The surface covered by this 65-residue minibinder was an exposed strand edge and the partly hydrophobic sheet beside it, on a zinicin-like metallopeptidase from Pirellulales. All structures and outcomes here were computed, and no binding was measured.

Target: MSVSLIVTKSIDRDYNETGDSISDADWIAFIESDSALALRTEPFEATAPDGGVIRMSVPPGQSEMALNDGTRIPFLALSRGELSMRYHPDMEDVSNLVRQKVAQIAHHFNALITSDAGDEFLEW

Starting binder: NKWVVTVNASQELAEKYGDNFEEFYEKQLAKIEAKAKEEYGKVLTDEDKEVARELIRKFYNYFNQ

Predicted complex (target, then binder):
């Protein structure tokens, strides 16, 4: 079972109130201001033999991050006022670029970083 | 008339599917089948299901990389 990394303004992650959330507009504005980030808005899709179309939507507010080698990975997505992505053990290294970007974002929003594996806040 | 179905997998991505592609696939296929039938009267052929499987695999691999 995968672990999620979560950036939240709420001490109790089960509840988000309007005053304790990251807004869609603020998240989009941050993404647009950062050249390493982009919104991932296009669904995955395929065409069936008879011409029908099957689509899988991406999560609302899903972003991508460009790494130093030019590869792009799925990054934080916004849902219910919180940002989340898959947790990777490589993020435990302080030199990891994804960890550093998450820390920058949490600082920008005055938010806390946690995971769904232990409920401890991370001091990144 | 071409059928178009869109499904949302966000909850299943968040909850448990890191190494269980078959369970993830079964859930997404069920949504696709239900929408195709409900909205268009379309019953997916085996070939349609293979297209769906490849699409679902690409989606799954992207988010679990």
């Amino acid at each position: 079972m995968s672990v999620s990394l979560i950036v939240t303004k709420s001490i109790d992650r089960d509840y988000n109130e309007t005053g304790d959330s990251i807004s869609d507009a603020d998240w989009i504005a941050f993404i647009e201001s950062d050249s390493a980030l982009a919104l991932r808005t296009e669904p995955f899709e395929a065409t069936a033999p008879d011409g029908g179309v099957i689509r899988m939507s991406v999560p609302p507010g899903q972003s991508e991050m460009a790494l130093n080698d030019g590869t792009r990975i799925p990054f934080l997505a916004l849902s219910r006022g919180e940002l989340s992505m898959r947790y990777h053990p490589d993020m435990e290294d302080v030199s990891n670029l994804v960890r550093q970007k998450v820390a920058q974002i949490a600082h920008h929003f005055n938010a806390l970083i946690t995971s769904d594996a232990g409920d401890e806040f991370l001091e990144w | 008339n071409k059928w178009v179905v869109t499904v949302n997998a966000s909850q299943e991505l968040a909850e448990k599917y890191g190494d269980n592609f078959e369970e993830f696939y079964e859930k997404q296929l069920a949504k696709i089948e239900a929408k195709a039938k409900e909205e268009y009267g379309k019953v997916l052929t085996d070939e349609d299901k293979e297209v769906a499987r490849e699409l679902i695999r690409k989606f799954y691999n992207y988010f679990n990389q």

The binder's first strand paired with target Val53, Arg55 and Ser57, while its second and third helices covered target Phe44, Ile54, Met56 and Pro74 between them. Each variant made one swap in the incumbent, the best design so far, and was compared with it.

Gly18Glu altered a binder loop residue with no steady target contact. The predicted effect was neutral, and glycine stayed. The glutamate formed a salt bridge with target Arg86, perhaps too exposed to water to add much.

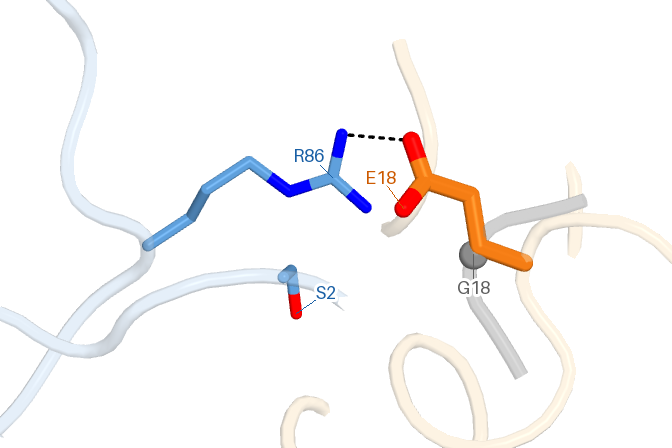
Gly18Glu near target Ser2 and Arg86, with the old residue gray, the new one orange and the target blue. Each close-up shows one of several predicted models, with close polar atoms joined by dashes; the text counts only contacts that most of the models share.

Glu15Arg replaced a glutamate in the binder's first helix that also lacked a steady partner. The predicted effect was positive, and this variant became the incumbent. Arginine hydrogen-bonded to target Ser4 and Ser84, paired its backbone with Ser2, and lay against Met85 and Arg86. Binder Gln11 also gained contacts with target Phe75 and Met85. A long side chain tipped with hydrogen-bond donors probably anchored the helix to this serine-rich patch.

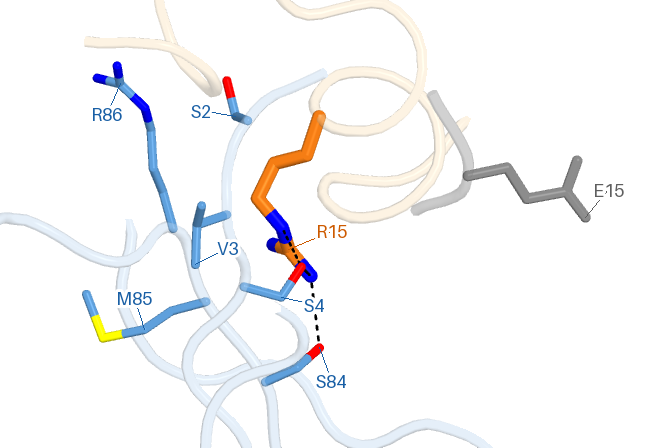
Glu15Arg, with the old binder overlaid on the new pose, beside target Ser2, Ser4, Ser84, Met85 and Arg86.

Arg15Tyr exchanged that arginine, with its bonds to the target serines, for an aromatic residue. Here the predicted effect was negative. Tyrosine still touched target Met85 and Arg86 and bonded to the latter's backbone, but the serine bonds vanished. A rigid ring apparently could not match arginine's reach and multiple donors.

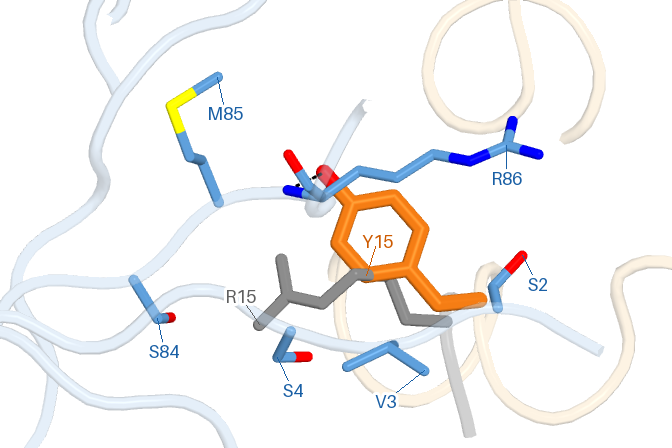
Arg15Tyr beside target Ser2, Ser4, Ser84, Met85 and Arg86.

Tyr62Ser shortened a residue of the binder's third helix that rested against target Phe44 and Pro74 and hydrogen-bonded to Glu64. The predicted effect was strongly negative. Serine retained only the Phe44 contact, suggesting that the ring both covered nonpolar surface and carried the hydroxyl out to its partner.

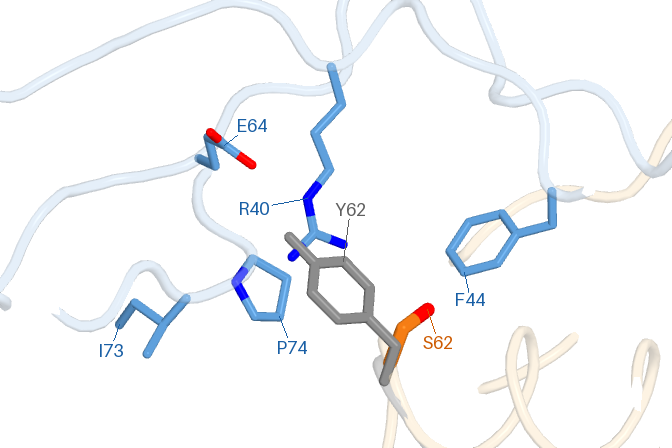
Tyr62Ser among target Arg40, Phe44, Glu64, Ile73 and Pro74.

Glu47Ala trimmed a third-helix residue that only grazed target Pro49. The prediction hardly moved, and the swap was dropped. Alanine was equally peripheral, so the charge seemed to matter little.

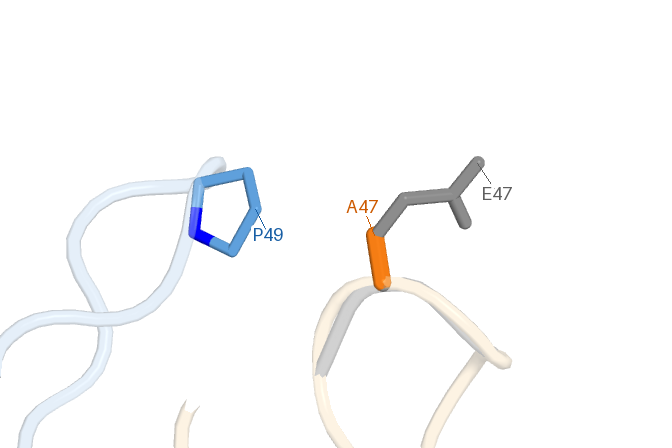
Glu47Ala near target Pro49.

Leu55His changed a central residue of the same helix, nestled against target Phe44, Glu45, Ala46, Ile54, Arg55 and Met56. A large negative effect was predicted. Histidine bonded to the backbone of target Phe44 and Glu45 but lost Ile54 and Arg55. The new bonds probably could not repay the burial of a polar ring in a greasy site.

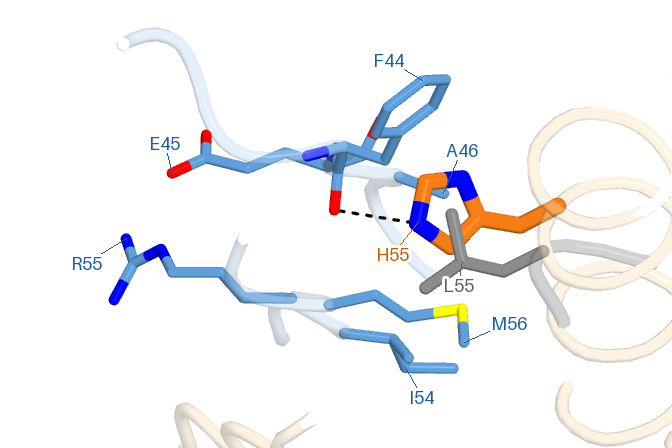
Leu55His against target Phe44, Glu45, Ala46, Ile54 and Met56.

Thr6Met lengthened a residue on the binder's strand that leaned on target Arg55. Its predicted effect was negative, although methionine kept that contact and added target Ser57. The contacts did not explain this; threonine's branched shape may have better supported the strand.

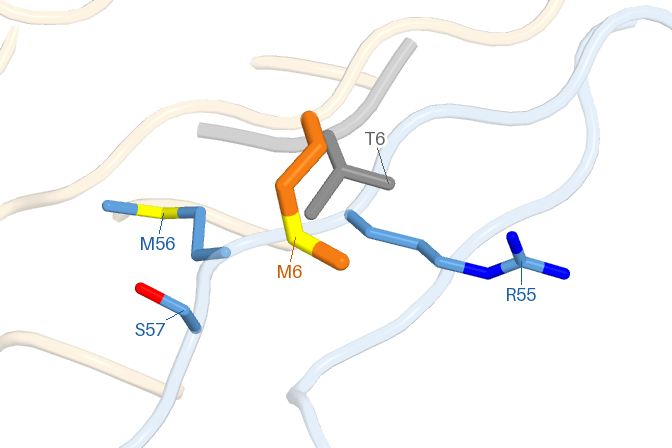
Thr6Met beside target Arg55, Met56 and Ser57.

Leu55Phe returned to the binder leucine lying between target Phe44, Ala46, Ile54 and Met56. The predicted effect proved sharply negative. Phenylalanine touched the same residues, but binder Val51 lost target Ala48 and binder Ile56 lost target Met56. The larger ring probably displaced its neighbors, implying that shape mattered as well as hydrophobicity.

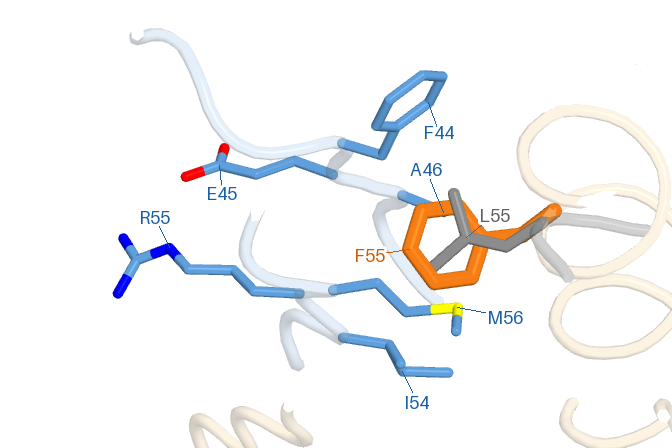
Leu55Phe against target Phe44, Ala46, Ile54 and Met56.

Ala9Val enlarged a binder loop residue whose backbone bonded to target Ser57. With a neutral predicted effect, alanine was retained. Valine made the same bond, as might be expected of a main-chain interaction.

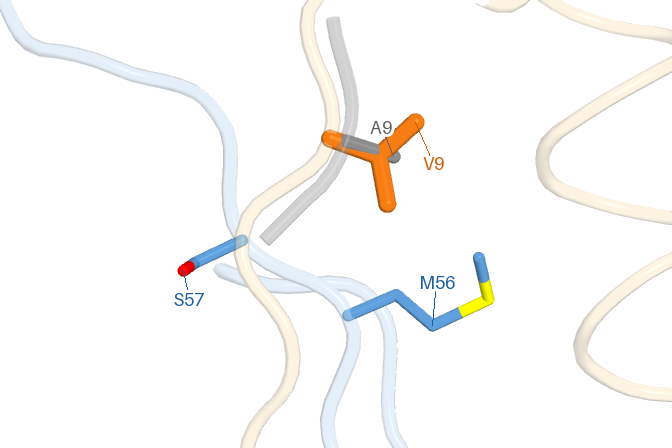
Ala9Val beside target Met56 and Ser57.

Glu47Leu revisited the binder glutamate at the fringe of target Pro49. No appreciable effect was predicted, and the incumbent stood. Leucine, like alanine, merely brushed the proline and seemed to find little surface to bury.

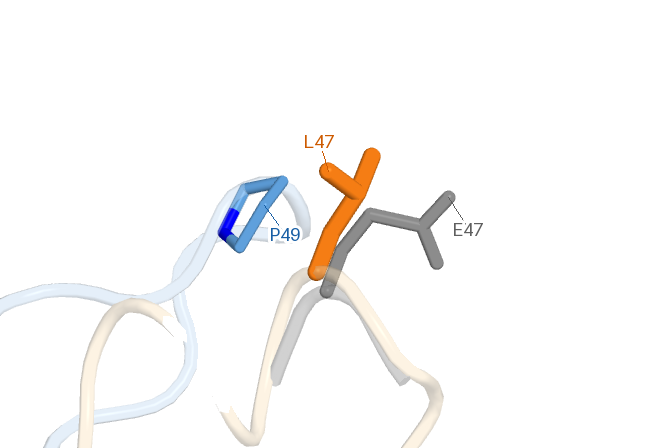
Glu47Leu near target Pro49.

Phe63Lys replaced a third-helix ring that contacted target Phe44, Val58, Gln62 and Pro74. This swap had a negative predicted effect. Lysine found no steady partner, and binder Ala9, Ser10 and Gln11 lost contacts too. A charged, flexible chain probably suited this largely nonpolar hollow poorly.

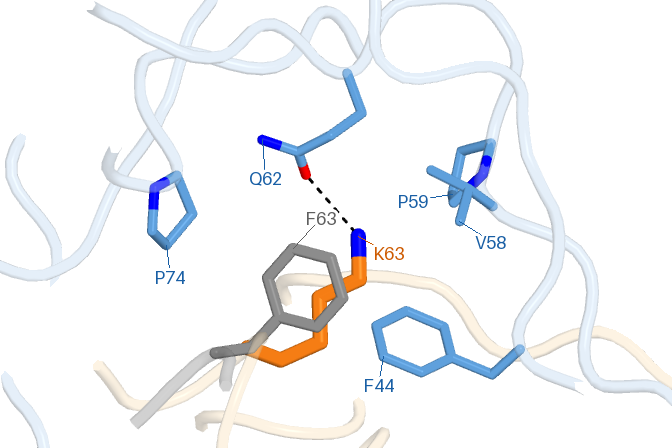
Phe63Lys among target Phe44, Val58, Pro59, Gln62 and Pro74.

Lys2Leu altered a residue near the binder's amino terminus that touched target Gly51. The predicted effect was negligible, so lysine remained. Leucine made the same contact, which evidently needed no charge.

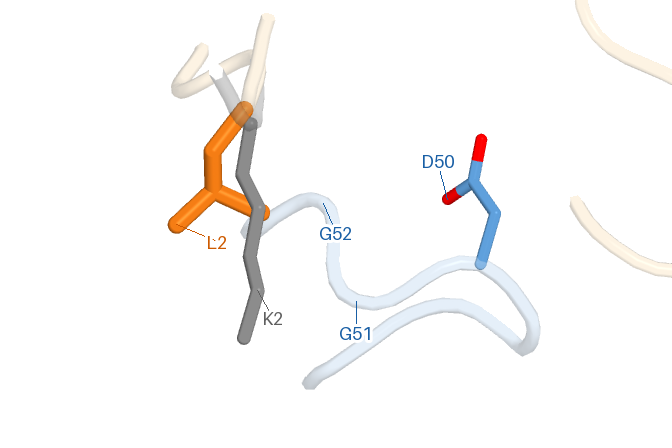
Lys2Leu beside target Asp50, Gly51 and Gly52.

Ile32Met changed a residue in the binder's second helix that met target Ile54. The effect was predicted to be positive, and the variant, still carrying Arg15, became the incumbent. Methionine reached both target Ile54 and Met56, while binder Val51 and Ala52 gained contact with Ile54. Its longer, unbranched chain probably let the helices close more snugly around that strand.

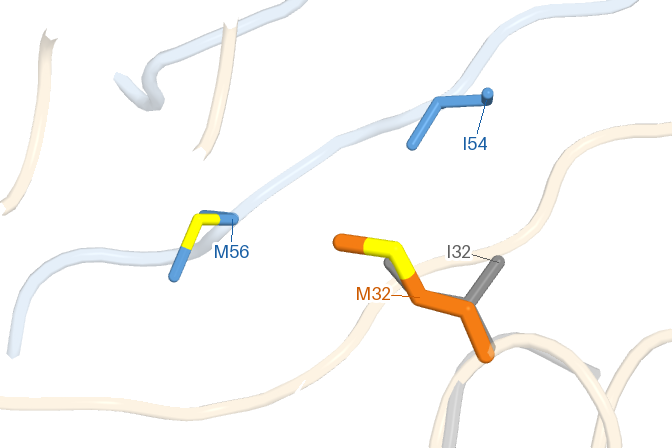
Ile32Met against target Ile54 and Met56.

Asn64Trp enlarged a residue near the binder's carboxyl terminus, joined to target Arg86 by a backbone hydrogen bond. The predicted effect was heavily negative. Tryptophan kept that bond and touched target Ser2, but binder Arg15 lost its packing against Ser2, and binder Gln11 lost target Phe75 and Met85. The bulky ring likely crowded the first helix.

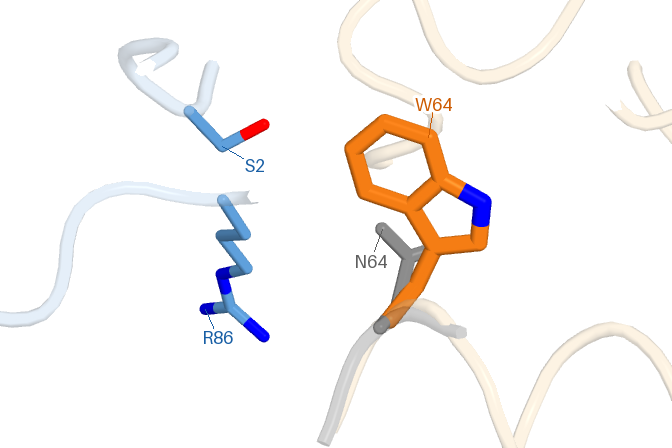
Asn64Trp beside target Ser2 and Arg86.

Leu55Phe was then tried with Met32 present, the binder leucine still contacting target Phe44 to Ala46 and Ile54 to Met56. The predicted effect was negative, though less so than before. The ring kept those partners, but binder Val51 and Ala52 lost target Ile54, and Val51 lost Ala48, again suggesting an overfilled site.

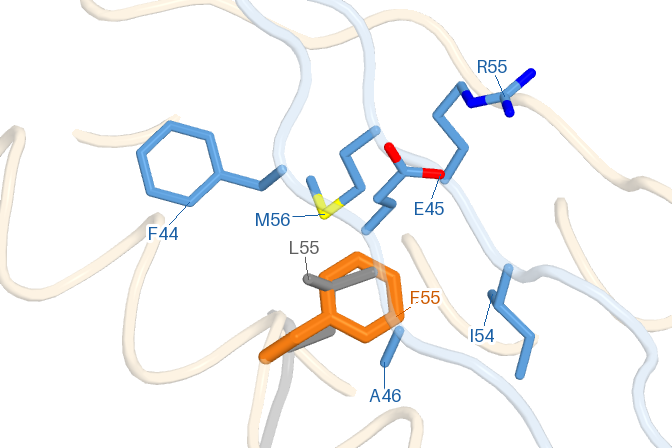
Leu55Phe in the Met32 binder, against target Phe44, Ala46, Ile54 and Met56.

Trp3Met replaced a ring on the binder's strand that covered target Ala48, Asp50, Gly52 and Ile54 and hydrogen-bonded to Asp50. The predicted effect was roughly nil, and tryptophan stayed. Methionine preserved only the backbone pairing with target Val53. Either the ring contributed little, or small shifts compensated, such as a new bond from binder Thr6 to target Arg55.

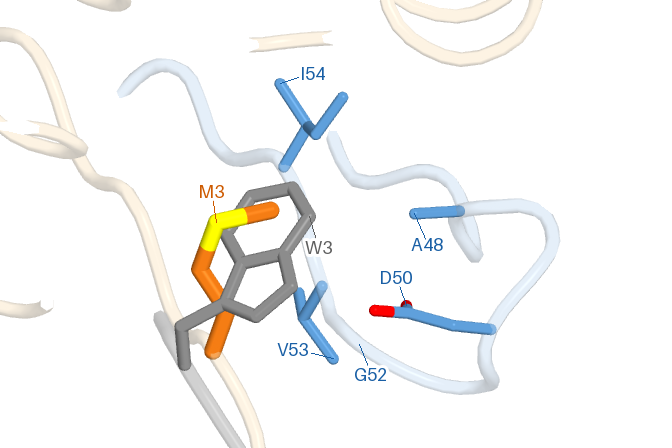
Trp3Met beside target Ala48, Asp50, Gly52, Val53 and Ile54.

Gln11Lys changed a first-helix residue that bonded to target Gln62 and the Phe75 backbone and touched Met85. The predicted effect came out negative. Lysine held no steady contact, and binder Arg15 lost its bond to target Ser4. Glutamine's amide, both donor and acceptor, probably seated the helix in a way that an ammonium group could not.

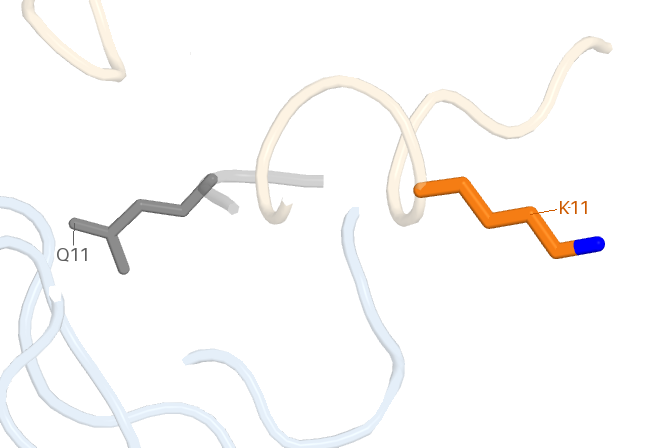
Gln11Lys, with the old binder overlaid on the new pose and no target residue close enough to draw.

The best design overall was Glu15Arg/Ile32Met, predicted to improve on the starting binder and modelled with a confident interface.

Final binder: NKWVVTVNASQELARKYGDNFEEFYEKQLAKMEAKAKEEYGKVLTDEDKEVARELIRKFYNYFNQ

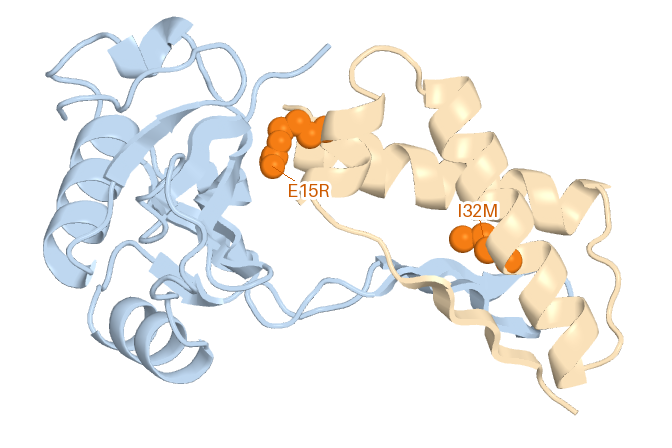
The final complex, with the target pale blue, the binder pale orange and the Arg15 and Met32 side chains as orange spheres.

For this target, the predictions favored a strand paired with target Val53 to Ser57, backed by closely fitted hydrophobic side chains. Binder Leu55 and the flexible Met32 suited target Ile54 and Met56, while the rings of binder Tyr62 and Phe63 suited target Phe44 and Pro74, with the tyrosine hydroxyl reaching Glu64. The polar flank was best served by binder Arg15, donating to target Ser4 and Ser84, and binder Gln11, bonding to target Gln62 and Phe75.

Binder positions 2, 3, 9, 18 and 47 tolerated the swaps tried without predicted gain. The predictions argued against rings at binder positions 15 and 55, a small residue at 62, lysine at 11 or 63, methionine at 6 and great bulk at 64. Added contacts appeared to help mainly when they left the neighboring ones in place.